Designing a small helical binder for a Treponema HMA2 domain

The target is an HMA2 domain-containing protein from a Treponema species, and the sequence used here may be one domain of a longer protein. HMA domains are small folds, best known for binding metal ions.

Target sequence: MIITSFIPGRVRLRAKIFTDAELYVRAESIFKNSFGNAIKNYEYNPLNGSILIEYDSTKIPLENLMLRQDFFKKLNYQAEHFSAKNRDVIVTMLDELEKLLKEL

The site combines three parts of the target. A loop from Thr4 to Gly9 forms one edge, strand residues including Arg10, Val11, Leu13 and Tyr55 lie beside it, and a helical stretch supplies Leu62, Glu63, Leu65, Met66, Gln69, Phe72, Lys73 and Glu80. It is a mostly greasy surface with charged residues scattered around it.

The binder is an 82-residue helical protein that meets this site mainly with helix 1 and helix 4. Structures and binding effects alike are computed here; none of them has been measured.

Starting design: SLKALKSFFARLLISYVIALAEGPKESREEFKAYLEGQDPENFDFEKAVKKAEELGLKNTRAYRLLKAQYEFYKKEAAKEAQ

Folding the sequences together gives this model.
């Protein structure tokens, strides 16, 4: 994952996994279902896997996300090394992410 | 990489601390100026924790989160040294 811009309440990031349409749709569903009340604007560019998010900083459950940083570290590692070889691992990790975020 | 993840959470935390604006006016304004002066790509959580302590902000949610981040990355650094 690459952060291409980040200021308070606005982030743009890019990842290879977001150029895979099926993985992106899954990730988008999880993200919007979990953080929809915090999102002010959401834009996606499928050509380069770029996402722009504008959000209310006070509505992010940051304490709970920080408790799960080990998981996010592992997911980010797999996403940075995304290929046909680890795609099934990433699918499984997205299912785990959905479960994790519903427990928040 | 771990650096990218660290920077991401540092930026989220800085944004969160500024938005909550906790503590006495003088202290929170000085802490906000401190945080805005930091490089998020090379954010030093230990120094940030000490700065919050110097400003009398130990009883804030922001302080608790900063300290938790410091402890997390301290443990991660120890794992990589093994």
């Amino acid at each position: 994952m690459i952060i291409t811009s980040f200021i308070p309440g606005r982030v743009r990031l890019r990842a290879k996994i977001f150029t895979d349409a099926e993985l992106y749709v899954r990730a988008e569903s999880i993200f919007k279902n979990s953080f929809g009340n915090a999102i002010k604007n959401y834009e996606y560019n499928p050509l380069n896997g770029s996402i722009l998010i504008e959000y209310d900083s006070t509505k992010i459950p940051l304490e709970n996300l920080m408790l799960r940083q080990d998981f996010f570290k592992k997911l980010n590692y797999q996403a940075e090394h995304f290929s046909a070889k680890n795609r099934d691992v990433i699918v499984t990790m997205l299912d785990e992410l959905e479960k994790l975020l519903k427990e928040l | 990489s771990l650096k990218a993840l660290k920077s991401f959470f540092a930026r989220l935390l800085i944004s969160y601390v500024i938005a909550l604006a906790e503590g006495p006016k003088e202290s929170r304004e000085e802490f906000k100026a401190y945080l805005e002066g930091q490089d998020p790509e090379n954010f030093d959580f230990e120094k940030a924790v000490k700065k919050a302590e110097e400003l009398g902000l130990k009883n804030t949610r922001a302080y608790r989160l900063l300290k938790a981040q410091y402890e997390f990355y301290k443990k991660e650094a120890a794992k990589e040294a093994q």

Each candidate below changes the baseline, meaning the best design so far.

Q: What happens with three substitutions at once: phenylalanine in place of Leu5 and asparagine in place of Arg11, both on helix 1, and phenylalanine in place of Tyr73 on helix 4?

A: This candidate ranks far better than the starting design and becomes the baseline. Leu5 packs against the target's Phe72 and Lys73; Phe5 keeps both and adds Asn76. Arg11 hydrogen-bonds to the backbone of Phe6, while Asn11 bonds instead to the backbone of Arg10 and to Tyr55. Tyr73 gives up a hydrogen bond to the target's Gln69. The larger ring at position 5 may help, but the three changes arrive together and cannot be ranked.

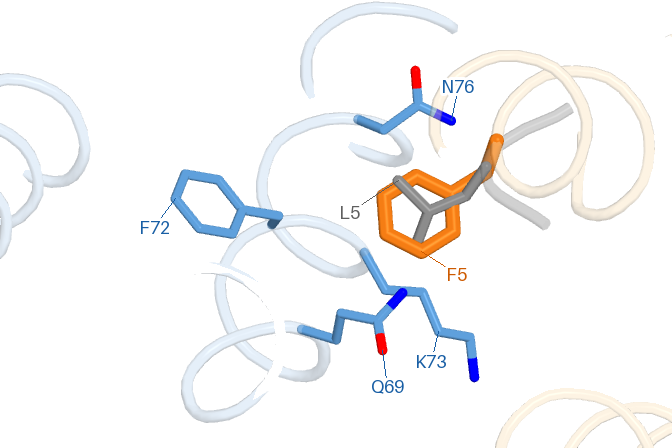
Phenylalanine in place of the binder's Leu5, with the old side chain in gray, the new one in orange, and the target's Gln69, Phe72, Lys73 and Asn76 in blue. Each close-up shows one of several predicted models, with close polar atoms joined by dashes; the description keeps to bonds found in a majority of the models.

Q: On helix 4, what does lysine in place of Glu76 do?

A: It ranks far worse, so the baseline stands. Glu76 forms a salt bridge with the target's Lys73, although it also sits near Asp70, which carries the same charge. With Lys76 the model finds no placement it trusts, so no new contacts can be read. A likely reason is charge: lysine would face Lys73 with a matching positive charge.

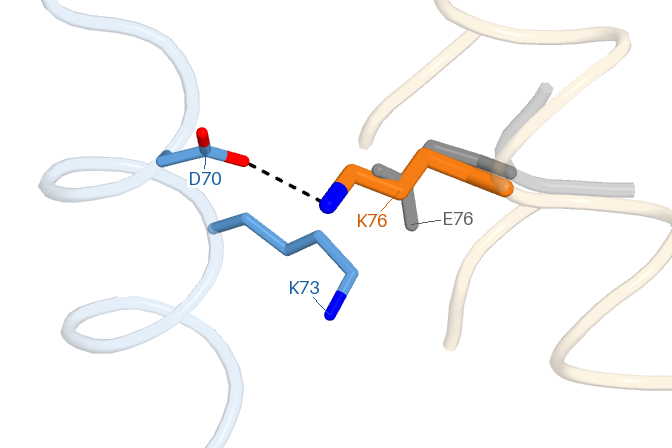
Lysine in place of the binder's Glu76, shown with the target's Asp70 and Lys73.

Q: Can helix 1 take aspartate in place of Tyr16?

A: The substitution is expected to hurt badly, and Tyr16 stays. In the baseline this tyrosine lies against the target's Leu62. The candidate has no dependable modelled pose. Aspartate is small and charged, which probably makes it a poor partner for a greasy leucine.

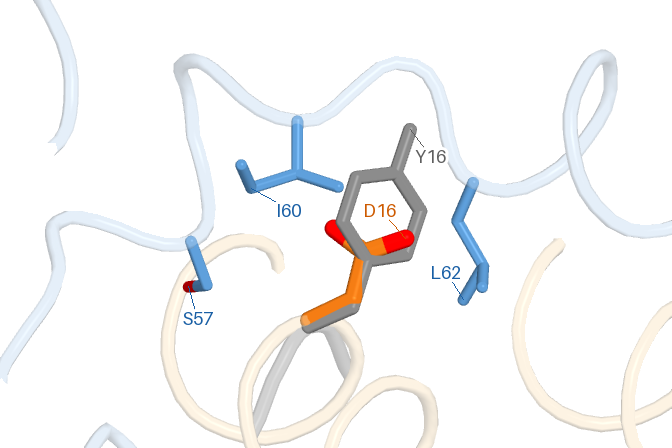
Aspartate in place of the binder's Tyr16, shown with the target's Ser57, Ile60 and Leu62.

Q: How does serine in place of the binder's Phe72, on helix 4, compare?

A: It is expected to be a far weaker binder, and the baseline is unchanged. The binder's Phe72 rests on the target's Gln69. Once serine replaces it, the predicted complex is too uncertain to interpret. The loss of a broad aromatic surface is a plausible cause.

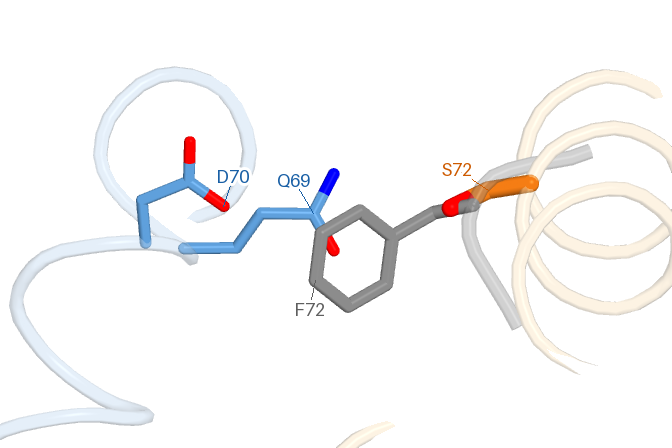
Serine in place of the binder's Phe72, shown with the target's Gln69 and Asp70.

Q: What about asparagine in place of Phe5 and leucine in place of Ile14 on helix 1, together with isoleucine in place of Leu65 on helix 4?

A: The trio ranks far worse and is dropped. Phe5 covers the target's Phe72, Lys73 and Asn76, Ile14 touches Phe6, and Leu65 sits against Glu63 and Met66. None of the replacements has a reliable modelled position. Asparagine is the sharpest change in character, polar where the ring was greasy, but this candidate alone cannot show which substitution does the damage.

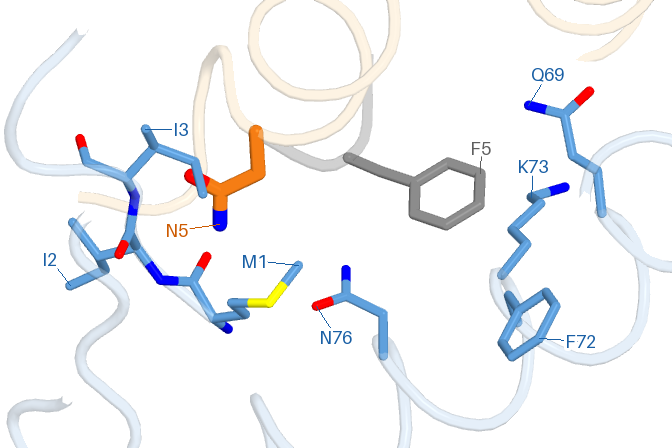
Asparagine in place of the binder's Phe5, laid onto the earlier design's pose, with target residues including Gln69, Phe72, Lys73 and Asn76.

Q: And glutamate in place of Ala4, histidine in place of Ala10 and arginine in place of Asn11, all on helix 1?

A: Together they are expected to hurt a great deal, so all three are set aside. Ala4 only grazes the target's Glu80, Ala10 has no lasting contact, and Asn11 bonds to Tyr55 and the backbone of Arg10. The new complex cannot be placed with confidence. Glutamate near Glu80 could add repulsion, but the blame cannot be divided. The starting design itself carries arginine at position 11, so that residue is not an obvious culprit.

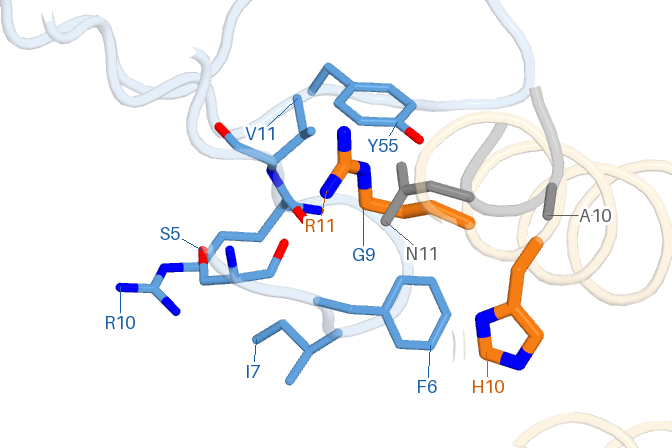
Arginine in place of the binder's Asn11 and histidine in place of Ala10, laid onto the earlier design's pose, with target residues including Phe6, Arg10, Val11 and Tyr55.

Q: Suppose tyrosine goes in place of Ala4, with nothing else changed?

A: This candidate ranks far worse, and alanine remains. Tyr4 finds no lasting contact, the binder shifts on the target, and the backbone of Ser1 loses its hydrogen bond to Glu80. Tyrosine is much larger than alanine, so a lack of room may be what pushes the binder out of place.

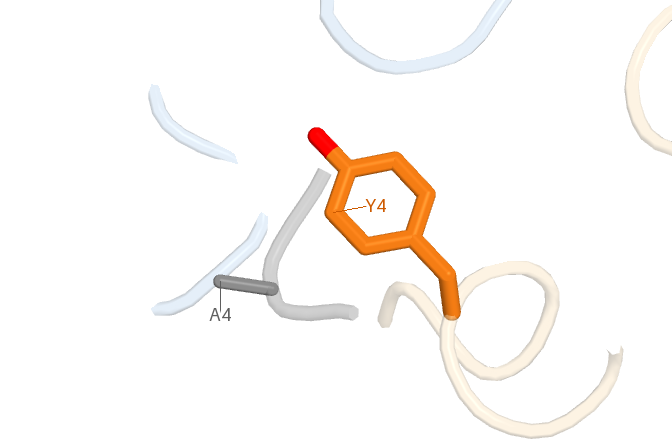
Tyrosine in place of the binder's Ala4, with the old binder laid onto the new pose and no target residue close enough to be drawn.

Q: What does glutamate do in place of Phe9, in the middle of helix 1's contact face?

A: It is expected to be a much weaker binder, and the baseline holds. Phe9 packs on the target's Leu62 and Gln69. The model offers no trustworthy pose for Glu9. A negative charge beside Leu62 is probably unwelcome.

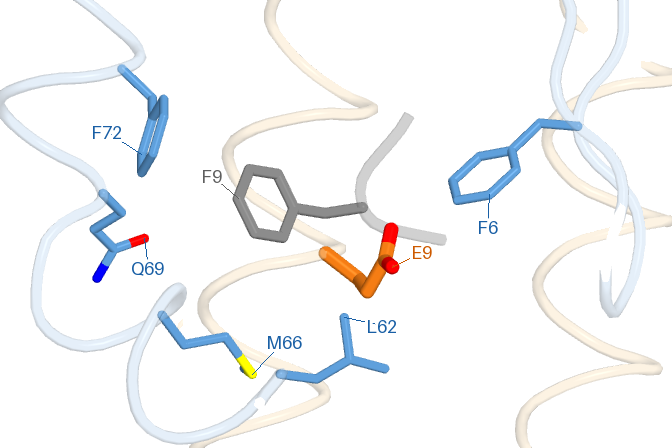
Glutamate in place of the binder's Phe9, shown with the target's Phe6, Leu62, Met66, Gln69 and Phe72.

Q: What if tyrosine takes the place of Phe9 while, on helix 4, alanine replaces Leu65 and lysine replaces Glu76?

A: The combination ranks far worse and is not carried forward. It puts at risk the contacts of Phe9 with Leu62 and Gln69, of Leu65 with Glu63 and Met66, and of Glu76 with Lys73, and no firm pose replaces them. Lysine at position 76 does comparable harm by itself in an earlier candidate, so it may be enough to explain this result. Tyr9 and Ala65 remain unjudged.

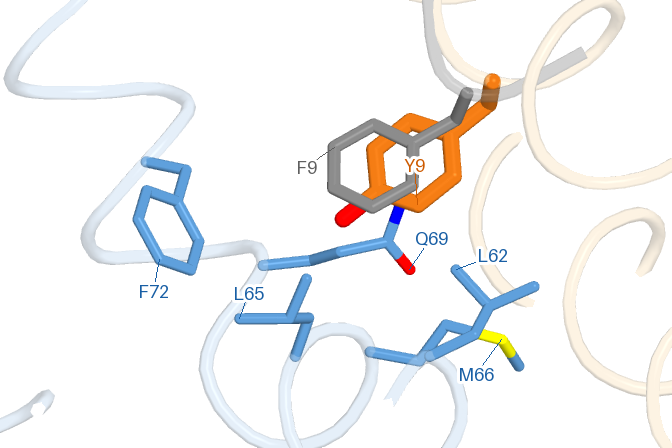
Tyrosine in place of the binder's Phe9, laid onto the earlier design's pose, with the target's Leu62, Leu65, Met66, Gln69 and Phe72.

Q: Does helix 1 accept phenylalanine in place of Ile14?

A: The prediction is strongly against it, ranking the candidate far worse, and isoleucine stays. Ile14 packs on the target's Phe6, and the replacement leaves no clear modelled interface to compare. Both side chains are greasy, so the greater size of phenylalanine is the likelier problem.

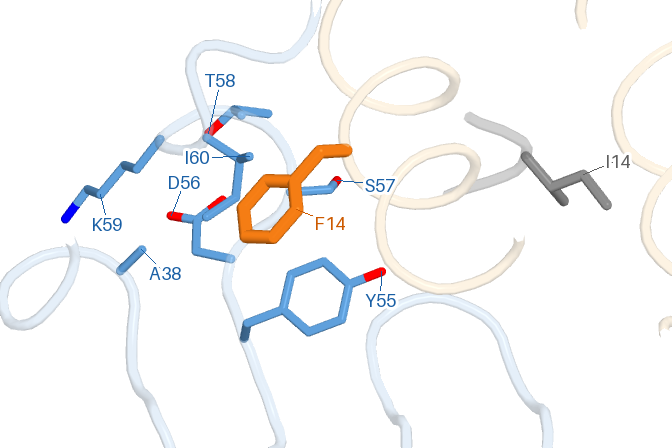
Phenylalanine in place of the binder's Ile14, laid onto the earlier design's pose, with target residues including Tyr55, Ser57 and Ile60.

Q: How do histidine in place of Phe8, isoleucine in place of Leu13 and asparagine in place of Pro40 fare as a set? The first two are on helix 1 and the third is in a loop.

A: The set is expected to hurt severely, and the baseline does not move. Phe8 packs on the target's Val11 and Leu13, the binder's Leu13 on Leu62, and Pro40 on Phe6. The new arrangement is unresolved. Two of the three changes put polar groups against greasy neighbors, which may matter, but no single one can be held responsible.

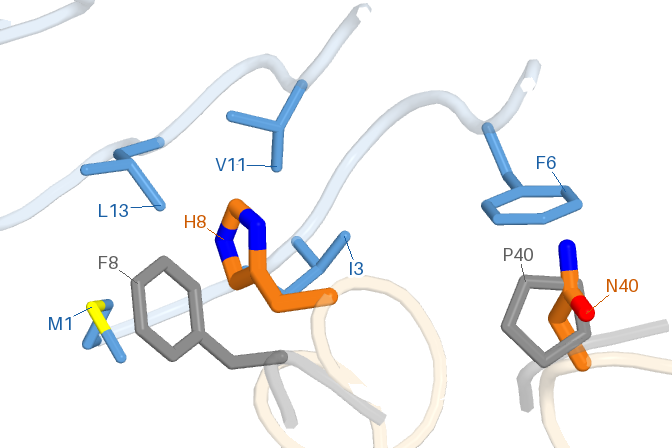
Histidine in place of the binder's Phe8 and asparagine in place of Pro40, laid onto the earlier design's pose, with the target's Met1, Ile3, Phe6, Val11 and Leu13.

Q: At position 9 again, what does tryptophan do in place of Phe9?

A: It ranks better, and Trp9 joins the baseline. Phe9 touches Leu62 and Gln69; Trp9 keeps both and also reaches the target's Leu65, Met66 and Phe72. The larger aromatic side chain probably covers more of this greasy patch.

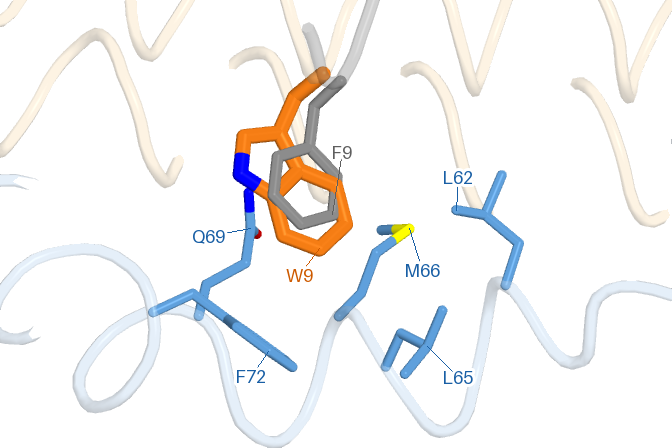
Tryptophan in place of the binder's Phe9, shown with the target's Leu62, Leu65, Met66, Gln69 and Phe72.

Q: With Trp9 in place, what follows from putting leucine in place of Phe5, restoring the starting residue there?

A: The candidate ranks worse, so Phe5 is kept. Leu5 holds on to Lys73 but loses the target's Phe72 and Asn76. The backbone of Ser1 gains a bond to Asn76, yet Phe8 no longer touches Met1. Leucine's smaller side chain likely covers less surface. This also suggests that Phe5 contributes to the gain made by the first candidate.

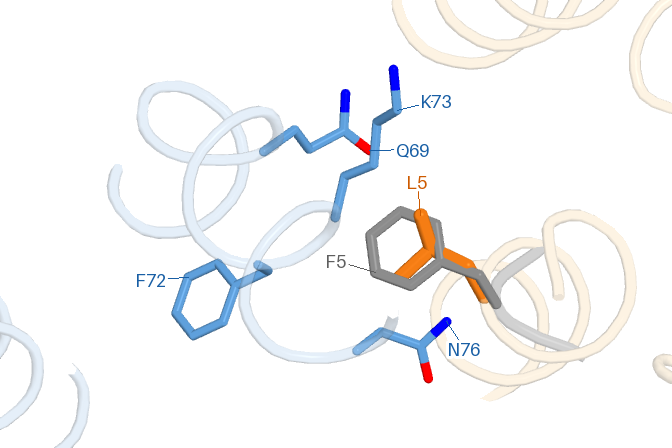
Leucine in place of the binder's Phe5, shown with the target's Gln69, Phe72, Lys73 and Asn76.

Q: What about aspartate in place of Phe5?

A: It is expected to be a far weaker binder, and phenylalanine stays. Asp5 only brushes Lys73, and Asn11 loses its hydrogen bond to the backbone of Arg10. Aspartate and Lys73 have opposite charges, but that apparently does not make up for the missing greasy bulk.

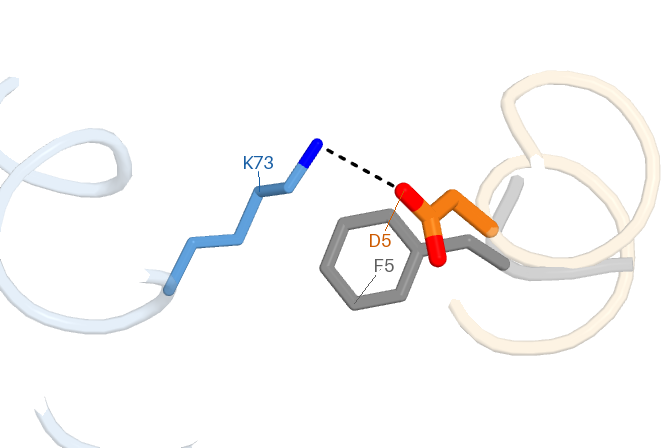
Aspartate in place of the binder's Phe5, with the old binder laid onto the new pose and the target's Lys73.

Q: Can histidine stand in place of Leu65 on helix 4?

A: It ranks worse, though not drastically, and the baseline keeps leucine. His65 still packs on the target's Glu63 and Met66. Elsewhere, Phe8 trades Met1 for Val11, and the binder's Leu13 loses Leu62. Histidine is more polar than leucine, which may suit Met66 less well, but the contacts only partly account for the drop.

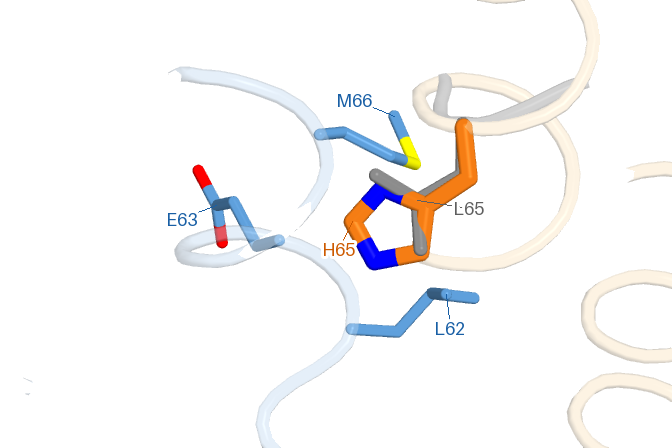
Histidine in place of the binder's Leu65, shown with the target's Leu62, Glu63 and Met66.

Q: What if glutamate replaces Ser1 at the start of the chain, leucine replaces Phe5, and lysine replaces Arg61 on helix 4?

A: Overall the trio is expected to hurt, and it goes no further. Lys61 gains a salt bridge with the target's Glu63, and the backbone bond at position 1 moves from Glu80 to Asn76. Leu5, however, again loses Phe72 and Asn76. Because leucine at position 5 also ranks worse alone, it may account for the result; the other two changes are not isolated.

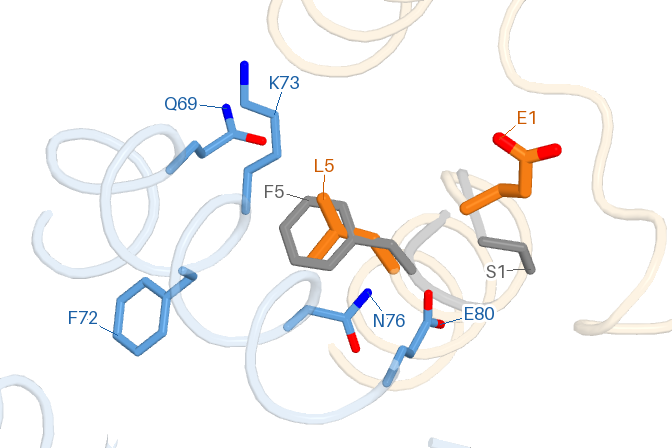
Leucine in place of the binder's Phe5 and glutamate in place of Ser1, shown with the target's Gln69, Phe72, Lys73, Asn76 and Glu80.

Q: Would methionine do in place of the binder's Phe72?

A: The candidate ranks far worse, and phenylalanine remains. Met72 still packs on the target's Gln69, and Phe5 even gains contact with that residue, while Glu76 stops packing on Lys73. These changes look too small to explain so large a drop. Methionine is greasy but not aromatic, so the ring itself may matter.

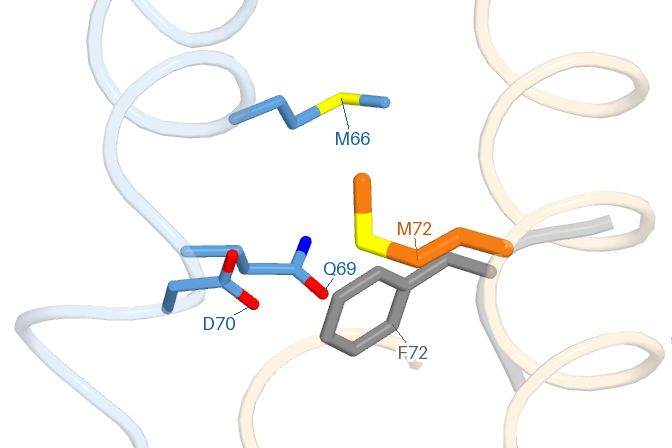
Methionine in place of the binder's Phe72, shown with the target's Met66, Gln69 and Asp70.

Q: Finally, what does serine do in place of Ala4?

A: It is expected to help, and the substitution is carried forward. Ala4 barely meets Met1 and Glu80, whereas Ser4 hydrogen-bonds to Glu80. Phe8 also picks up Val11. Serine is nearly as small as alanine but polar, which plausibly suits a tight spot beside a charged residue.

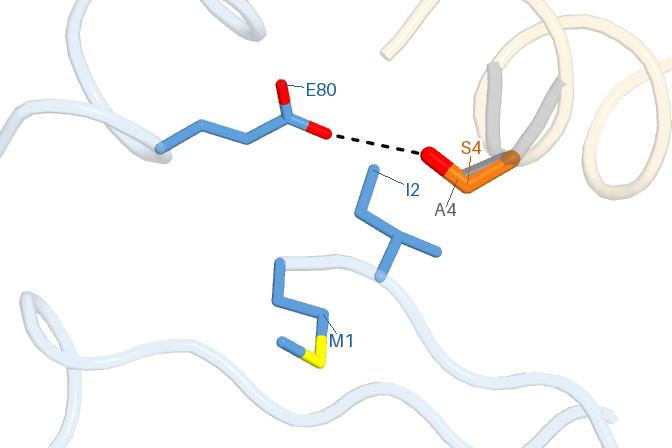
Serine in place of the binder's Ala4, shown with the target's Met1, Ile2 and Glu80.

The overall best is therefore this last candidate, with Ser4, Phe5, Trp9, Asn11 and Phe73. It is predicted to be a far stronger binder than the starting design.

Final design: SLKSFKSFWANLLISYVIALAEGPKESREEFKAYLEGQDPENFDFEKAVKKAEELGLKNTRAYRLLKAQYEFFKKEAAKEAQ

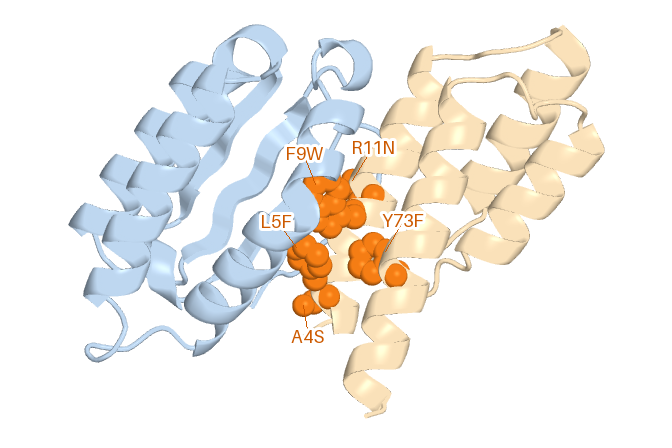
The whole final complex, with the target in pale blue, the binder in pale orange, and the side chains that differ from the start as orange spheres.

What does this target want from a binder? The predictions favor a greasy, largely aromatic helix 1. Position 5 calls for phenylalanine over leucine or aspartate, against the target's Phe72, Lys73 and Asn76. Position 9 does best with tryptophan, which spreads across Leu62, Leu65, Met66, Gln69 and Phe72; glutamate there is strongly disfavored. Tyr16 should not become aspartate, and Ile14, beside Phe6, should not grow into phenylalanine. Position 4 wants something small, and preferably polar, to meet Glu80.

On helix 4, the predictions favor keeping phenylalanine at position 72, since both serine and methionine cost a great deal. Glu76 should keep its negative charge opposite Lys73, and Leu65 is preferred to histidine beside Glu63 and Met66.

Some positions remain open. Asn11 and Phe73 arrive alongside Phe5, so their own shares are unknown. Phe8, Leu13 and Pro40 make sensible greasy contacts but are changed only as a group. In general, avoid placing charge against the greasy patch, positive charge near Lys73, or bulk where helix 1 has little room.